# Shaping a nanobody against an IS110 family transposase

The target is an IS110 family transposase, possibly a single domain of it: MKYYSGLDVSLKETFISIVDEKGKIVKEEVVASESDAIAKCLLDQDKRYEVIGIESGQLSISMCKELRSFGLPVVCVDARHMAAALDFFRN

The starting nanobody, numbered sequentially along its chain like the target: QVQLVESGGGLVRTGGSLRLSCAASGSAGDFENRKWYRQAPGLQREWIATINDSGVILYASSVEGRFTGSRENEETVYLYLNNLEPEDTAVYYCEVTDEDGLRSYWGQGTQVTVSS

A model of the two together, with the target as the first chain:
Amino acid sequence: MKYYSGLDVSLKETFISIVDEKGKIVKEEVVASESDAIAKCLLDQDKRYEVIGIESGQLSISMCKELRSFGLPVVCVDARHMAAALDFFRN
Amino acid sequence: QVQLVESGGGLVRTGGSLRLSCAASGSAGDFENRKWYRQAPGLQREWIATINDSGVILYASSVEGRFTGSRENEETVYLYLNNLEPEDTAVYYCEVTDEDGLRSYWGQGTQVTVSS
């Protein structure tokens, strides 16, 4: 079973969603917006993630690097690039 | 090609301690993260601890307070297993992942056996 995660990083709190390859939500969690708290939550699930996405403008670059330092497959995507990609798919 | 080697496993009595080591070389040595997992017979592999590039250490709740990780140098990390119980019996594995987190290198594992 393949798993994916989305991270909605805010200043103080991060919303974590974990879904399987069929799109079923396996877990939702809110943790402090700190790389160690986010990494521990993801690692504690004992799941192999194909990709972990962060959507949070320029502020997410350092978070993405910190999470990748724990060996997690985090994709550092600018919100502007994500919006353009979604518009392309919708059309 | 063997690029990660775990060692230090063995037979120990309940309440005993062991020090496991994980040494990386070649392409695996290009990356400093290290994750420890264990797998008991018939069970899924379980995450135990992670040491990141900056030396920050995270532990699974199941072992927090009993297991301690440390980094010797860029190639080698240790995992100290204290107050061992029979339920800790497993093969312990070390993993390192590449920069994007998609390619992993694993060792062959080291057996830890805790007798009552």
């Amino acid at each position: 079973m393949k798993y994916y995660s989305g991270l909605d990083v805010s200043l103080k709190e991060t919303f974590i969603s974990i879904v399987d390859e069929k799109g079923k939500i396996v877990k939702e969690e809110v943790v402090a917006s700190e790389s160690d708290a986010i990494a521990k939550c993801l690692l504690d699930q004992d799941k192999r993630y194909e990709v972990i996405g962060i959507e949070s403008g320029q502020l997410s670059i350092s978070m993405c690097k910190e999470l990748r330092s724990f060996g997690l497959p985090v994709v550092c995507v600018d919100a502007r690039h994500m919006a353009a990609a979604l518009d392309f798919f919708r059309n | 090609q063997v690029q990660l080697v775990e060692s230090g496993g063995g037979l120990v009595r309940t309440g005993g301690s062991l020090r496991l080591s994980c040494a990386a070389s070649g392409s695996a040595g290009d990356f400093e993260n290290r994750k420890w997992y264990r797998q008991a017979p018939g069970l899924q592999r379980e995450w135990i601890a992670t040491i990141n590039d900056s030396g920050v250490i995270l532990y699974a709740s199941s072992v927090e307070g009993r297991f301690t990780g440390s980094r010797e140098n860029e190639e080698t990390v240790y995992l100290y297993l204290n107050n061992l119980e029979p339920e800790d019996t497993a093969v312990y594995y070390c993993e390192v992942t590449d920069e994007d987190g998609l390619r992993s290198y694993w060792g062959q594992g080291t057996q830890v056996t805790v007798s009552s």

All structures and binding outcomes here are computed estimates, not measurements.

## The CDR loops around target R68 to P73

Binder N33 grazes target S69 and G71, N52 hydrogen-bonds to S69 and lies against F70, and the Y59 backbone bonds to K40. Does N33->D/N52->F/Y59->F bind more or less avidly than the starting design?

Far less avidly, by prediction, with no reliable pose. Phenylalanine cannot make the side-chain hydrogen bond of N52 and may crowd the site, though any of the three swaps could contribute.

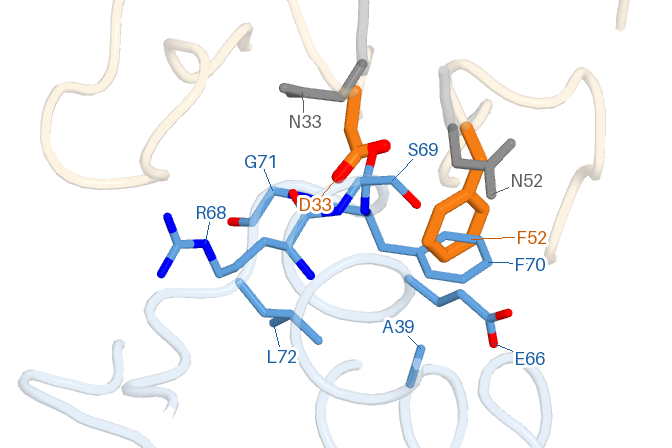
N52->F and N33->D laid onto the earlier pose near target S69, F70 and G71, with old side chains gray, new ones orange and target residues blue. Here and below, any dashes link polar atoms that lie close in one sampled model; the description keeps to bonds found in a majority of the models.

Binder D53 rests on target S69, the E99 backbone bonds to R68, and L102 sits on P73. Does D53->S/E99->T/L102->M strengthen or weaken the complex?

It is predicted to do neither, so the start remains the running best. T99 keeps the backbone bond and M102 still covers P73, while S53 has no lasting contact. New packing around target F70 and G71 may offset lost polar links, including the salt bridge from binder E95 to R48.

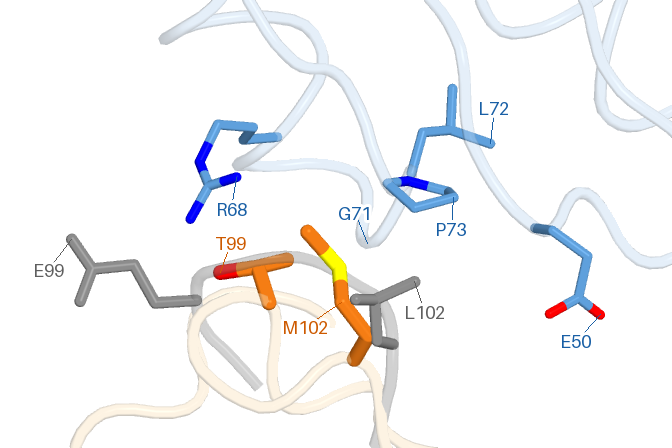
L102->M and E99->T beside target R68, G71 and P73.

Between binder E99 and L102, G101 skims target G71, L72 and P73. What does E99->R/G101->T/L102->Y mean for binding?

Predicted binding is essentially unaltered, and the swaps are dropped. Y102 bonds to target R48 and R68 and lies on L72 and P73. However, R99 only brushes R68 and the E95 salt bridge disappears, so gains and losses plausibly cancel.

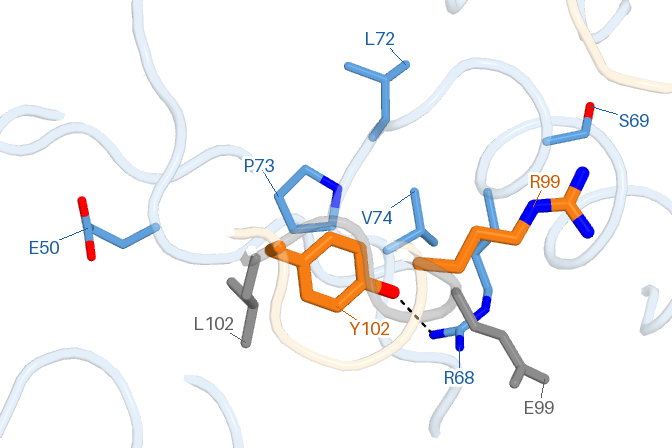
L102->Y and E99->R beside target R68, L72 and P73.

## The surface around target F70

Binder K35 touches target L43 and bonds to the backbone of F70 and G71. V56 leans on F70, and S104 just reaches R48. Is K35->Y/V56->I/S104->G a more or less avid binder than the running best?

Much less avid in the model, which cannot place it confidently. Lysine's flexible, charged tip suits backbone carbonyls, and a rigid ring may fit poorly there, but this variant does not isolate that swap.

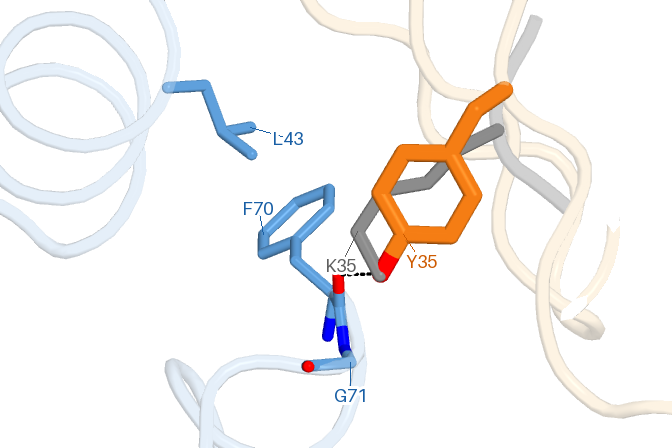
K35->Y beside target L43, F70 and G71.

Binder T50 and N52 both press on target F70, and L102 on P73. Does T50->A/N52->L/L102->Y tighten or loosen the complex?

It is expected to loosen it greatly, and no dependable pose emerges. Y102 was tolerated earlier, so suspicion falls on the smaller side chain at 50 or the loss of the polar group at 52.

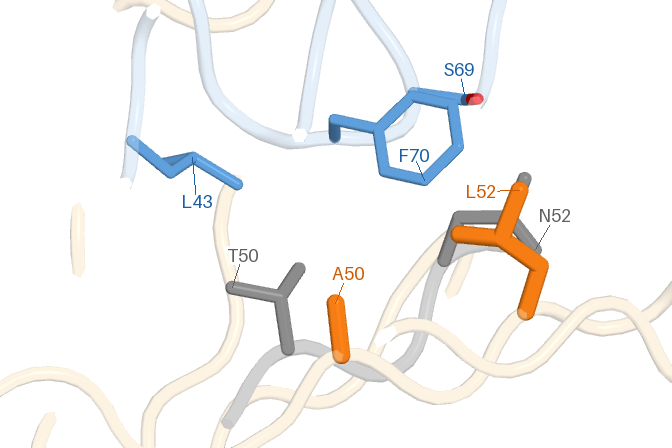
N52->L and T50->A beside target L43, S69 and F70.

Binder N52 and D53 meet target S69, while L58 nestles against D36, A39 and F70. How does N52->Y/D53->S/L58->P affect binding?

Predicted binding falls sharply, without a trustworthy pose. S53 has been tolerated before. The likelier causes are a bulky ring at 52 and a proline that both removes leucine's reach and constrains the backbone.

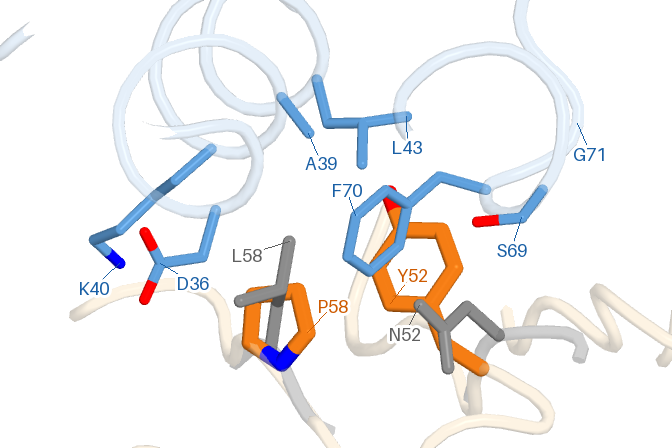
L58->P and N52->Y laid onto the earlier pose near target D36, A39, S69 and F70.

Binder D53 touches target S69, L58 touches D36, A39 and F70, and T97 hydrogen-bonds to the G71 backbone. Does D53->Q/L58->F/T97->Q bind more or less avidly?

Far less avidly, the prediction says, and its placement is uncertain. All three side chains grow, so crowding at 58 or 97 is a reasonable guess.

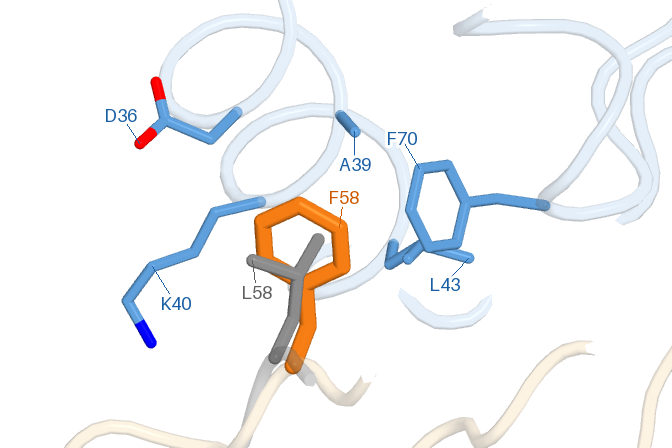
L58->F beside target D36, A39, K40, L43 and F70.

Binder N33 lightly meets target S69 and G71, D53 lies on S69, and Y59 holds K40 through its backbone. Does N33->H/D53->E/Y59->F strengthen or weaken the complex?

It weakens it in the model. H33 settles against F70 and G71 and F59 keeps the backbone bond, but E53 scarcely reaches S69. Binder K35 loses its bond to F70 and L102 leaves P73, suggesting a less favorable seating.

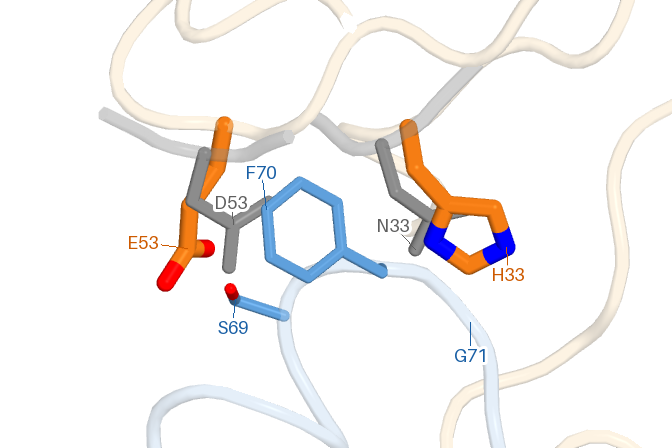
N33->H and D53->E beside target S69, F70 and G71.

Binder T50 and L58 both contact target F70, with N33 hovering near S69 and G71. What is the effect of N33->Q/T50->Y/L58->F?

A large drop in predicted binding, with no credible pose. Two added rings may be more than the space around F70 can hold. Both variants carrying F58 have fared badly, though each had other swaps.

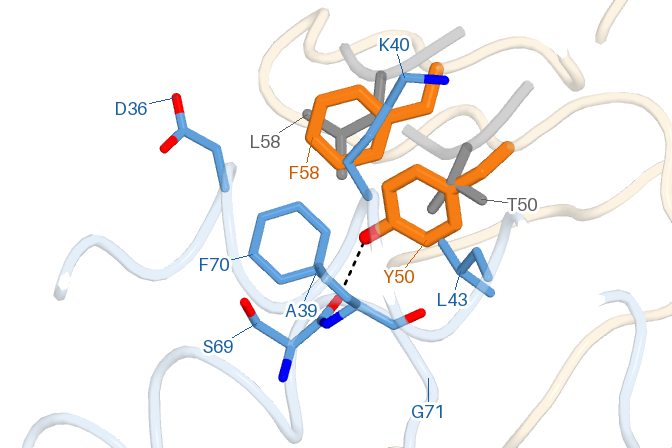
L58->F and T50->Y beside target A39, L43 and F70.

## Target G71 to V75 and the K40 edge

Binder N33 has only glancing contact with target S69 and G71, D53 rests on S69, and L102 on P73. Is N33->A/D53->S/L102->F more or less avid than the running best?

More avid, by prediction, and it becomes the running best. A33 tucks against F70, and F102 extends across P73 to V75, while S53 only grazes S69. Added nonpolar contact may outweigh the hydrogen bonds lost from binder K35 to F70 and from T97 to G71, although no swap earns the credit alone.

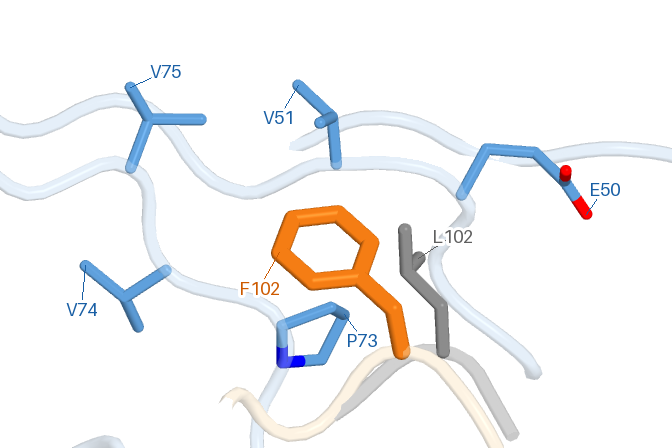
L102->F beside target P73, V74 and V75.

Binder A33 now sits on target F70, the Y59 backbone bonds to K40, and G101 skims G71 to P73. Does A33->Q/Y59->D/G101->N strengthen or weaken the complex?

The modelled complex is weaker, and the swaps are discarded. Q33 touches both F70 and G71, and D59 adds a salt bridge to K40, while N101 finds no stable partner. These contacts do not explain the decline.

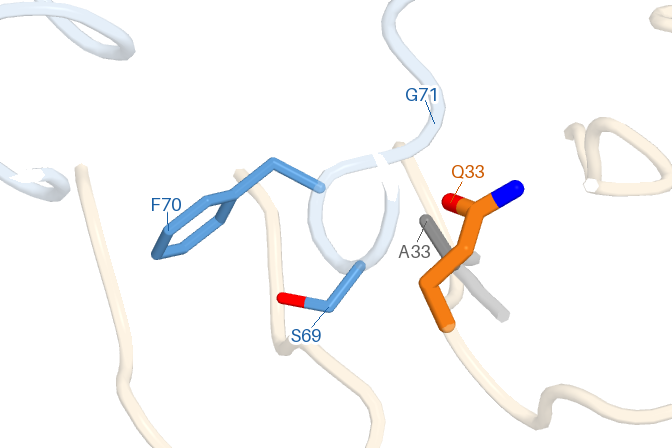
A33->Q beside target S69, F70 and G71.

Binder L58 fits against target D36, A39 and F70, Y59 bonds to K40, and G101 passes close to P73. What follows from L58->Y/Y59->H/G101->F?

Greatly reduced binding is predicted, with no convincing pose. As with phenylalanine, a six-membered ring at 58 may be too large, though the other swaps cannot be cleared.

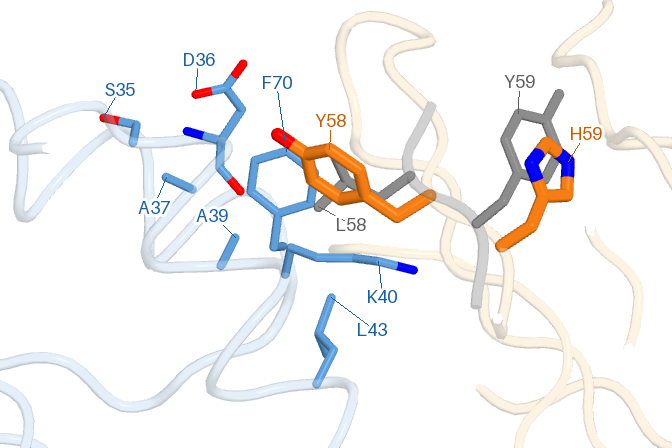
L58->Y and Y59->H beside target D36, A39, K40 and F70.

Binder T97 now lies on target G71 without its hydrogen bond, G101 brushes G71 to P73, and F102 covers P73 and V75. Does T97->V/G101->T/F102->M bind more or less avidly?

More avidly in the prediction, making it the new running best. V97 stays on G71, T101 grazes R68, and M102 spreads over R68, L72 and P73. Hydrogen bonds appear from binder K35 to F70, S61 to K40 and E99 to R68. Valine keeps threonine's shape without an unpartnered hydroxyl, which may help. T101 and M102 each appeared in an earlier neutral variant, so the combination may matter.

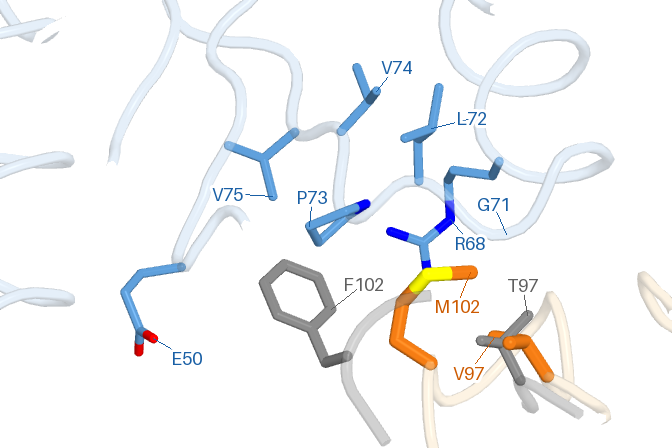
F102->M and T97->V beside target R68, G71, L72 and P73.

## Where CDR2 and CDR3 meet the target's helices

Binder N52 bonds to target S69 and touches F70, Y59 bonds to K40, and V97 rests on G71. Does N52->S/Y59->H/V97->I tighten or loosen the complex?

Neither, as modelled, so the running best stands. S52 keeps F70 but gives up S69, which now bonds to the backbone of binder S53. H59 and I97 retain the old contacts. Small size may therefore matter more at 52 than the particular hydrogen bond.

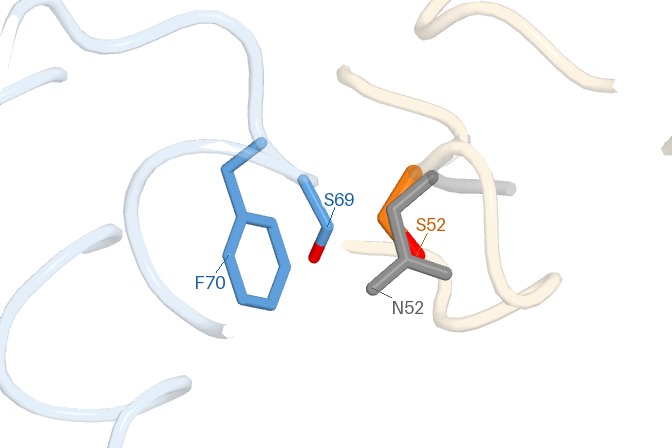
N52->S beside target S69 and F70.

Binder S53 is at the fringe of target S69, with Y59 on K40 and V97 on G71. How does S53->R/Y59->T/V97->I change binding?

Predicted binding hardly changes, and nothing is carried forward. R53 makes no persistent contact, and I97 still covers G71. T59 keeps the K40 bond, as one would expect of a bond made by the backbone.

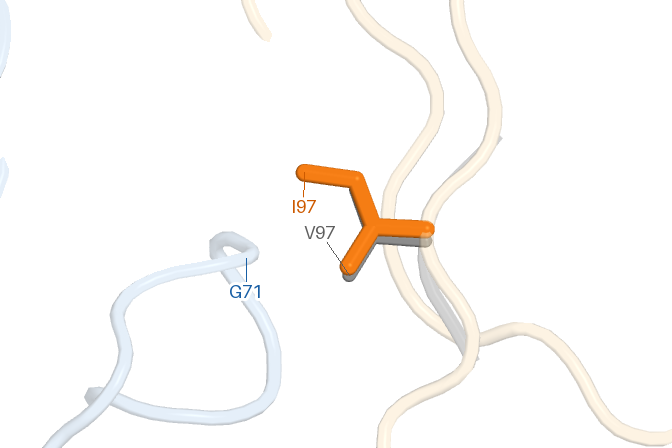
V97->I beside target G71.

Binder Y59 bonds to target K40, V97 touches G71, and E99 lies on S69 with its backbone bonded to R68. Is Y59->R/V97->A/E99->D more or less avid than the running best?

Far less avid, according to the model. R59 barely reaches K40, A97 loses steady contact, and D99 only skims G71 to P73. Binder K35 and Y37 also lose their hydrogen bonds to F70 and R48, respectively. Alanine may be too short to support CDR3, and arginine may be repelled by K40.

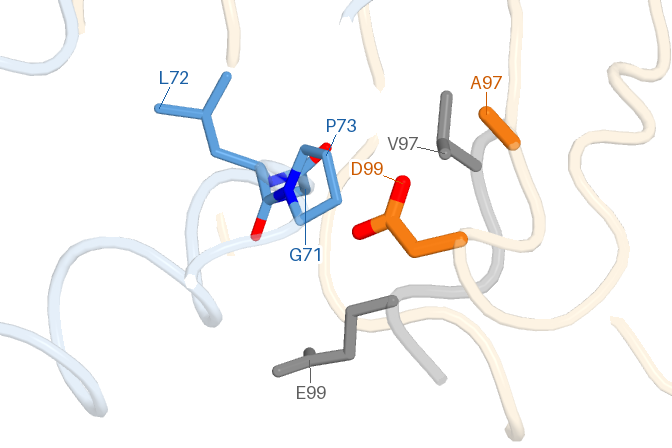
E99->D and V97->A near target G71, L72 and P73, with the old binder laid onto the new pose.

Binder N52 engages target S69 and F70, L58 meets D36, A39 and F70, and the D100 backbone bonds to R68. Does N52->L/L58->G/D100->L strengthen or weaken the complex?

It is predicted to weaken it severely, leaving no reliable pose. Glycine removes all side-chain packing at 58, and L52 has already featured in a large loss, so both are plausible causes.

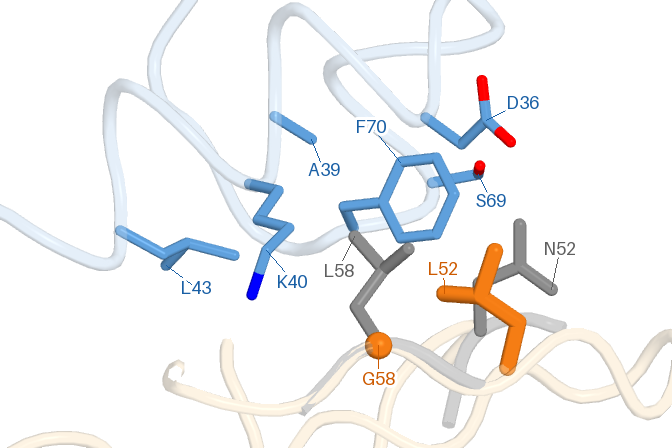
N52->L and L58->G laid onto the earlier pose near target D36, A39, S69 and F70.

Binder L58 lies against target D36, A39 and F70, V97 against G71, and D100 bonds to R68. What does L58->H/V97->I/D100->L do to binding?

Expected binding stays about the same, and the running best is kept. H58 contacts D36, K40, L43 and F70, so this smaller, polar ring apparently fits. I97 and L100 preserve their predecessors' contacts. Extra packing elsewhere may compensate for binder K35 losing both bonds to the target backbone.

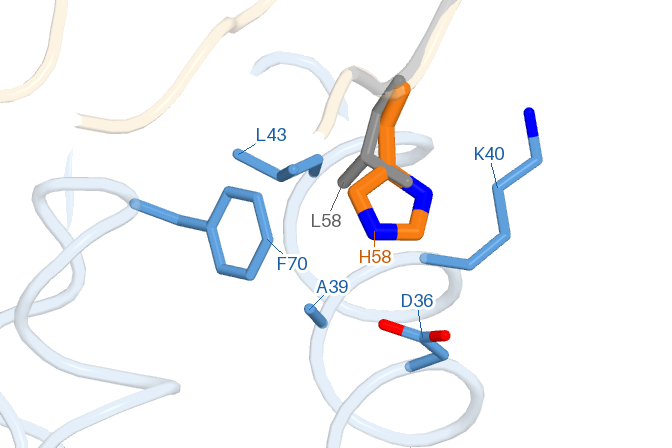
L58->H near target D36, K40, L43 and F70, with the old binder laid onto the new pose.

Binder V56 leans on target F70, V97 on G71, and E99 meets R68 and S69. Does V56->P/V97->I/E99->K bind more or less avidly?

Less avidly, by prediction. P56 only brushes D36 and F70, K99 only brushes R68, and binder D100 loses its R68 bond. I97 was tolerated before, as was a positive charge at 99, so thinner packing at 56 is a plausible but unproven cause.

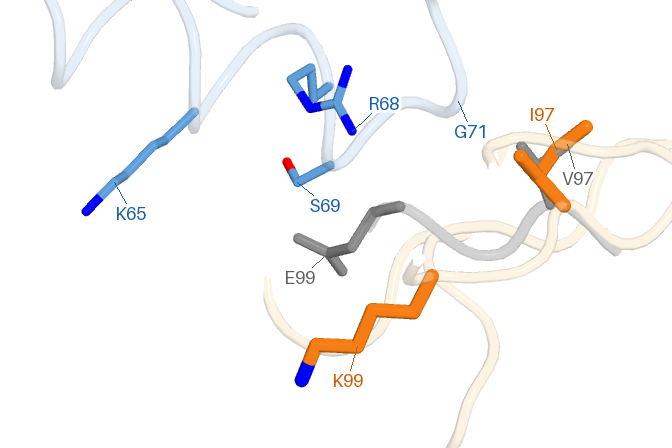
E99->K and V97->I beside target K65, R68, S69 and G71.

## What this target wants from a binder

The best design overall carries N33->A/D53->S/T97->V/G101->T/L102->M: QVQLVESGGGLVRTGGSLRLSCAASGSAGDFEARKWYRQAPGLQREWIATINSSGVILYASSVEGRFTGSRENEETVYLYLNNLEPEDTAVYYCEVVDEDTMRSYWGQGTQVTVSS

Its predicted binding is far better than the start's, with moderate confidence in the modelled interface.

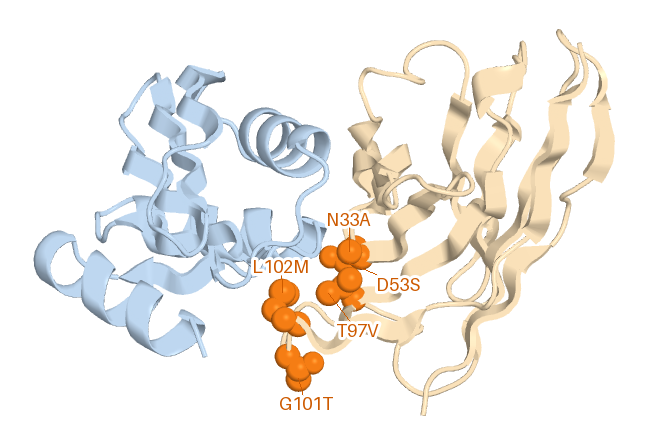
The whole final complex, with the target pale blue, the binder pale orange and side chains that differ from the start as orange spheres.

The predictions favor a compact cradle for target F70, built from binder A33, T50, N52, V56 and L58. Position 52 suits small polar asparagine or serine, and 58 suits leucine or histidine. Against target G71, they favor K35 to bond with the backbone and a branched nonpolar side chain at 97, valine or isoleucine. Position 102 suits a sizeable hydrophobic residue over target P73, with methionine in the best design.

Around this core, binder W47 rests on target L43 and D44, S61 and E64 hold K40, and Y37 and E95 hold R48. Most of these were never swapped, so their importance is inferred from contacts. Binder positions 59, 99 and 100 bond through their backbones and tolerate some substitutions, while 53 contributes little direct contact.

The predictions argue against leucine or aromatic rings at 52; phenylalanine, tyrosine, proline or glycine at 58; and alanine or glutamine at 97. Replacing K35 or T50 also looks risky. Every swap was tried alongside others, so these are patterns across variants, with no single residue's effect isolated.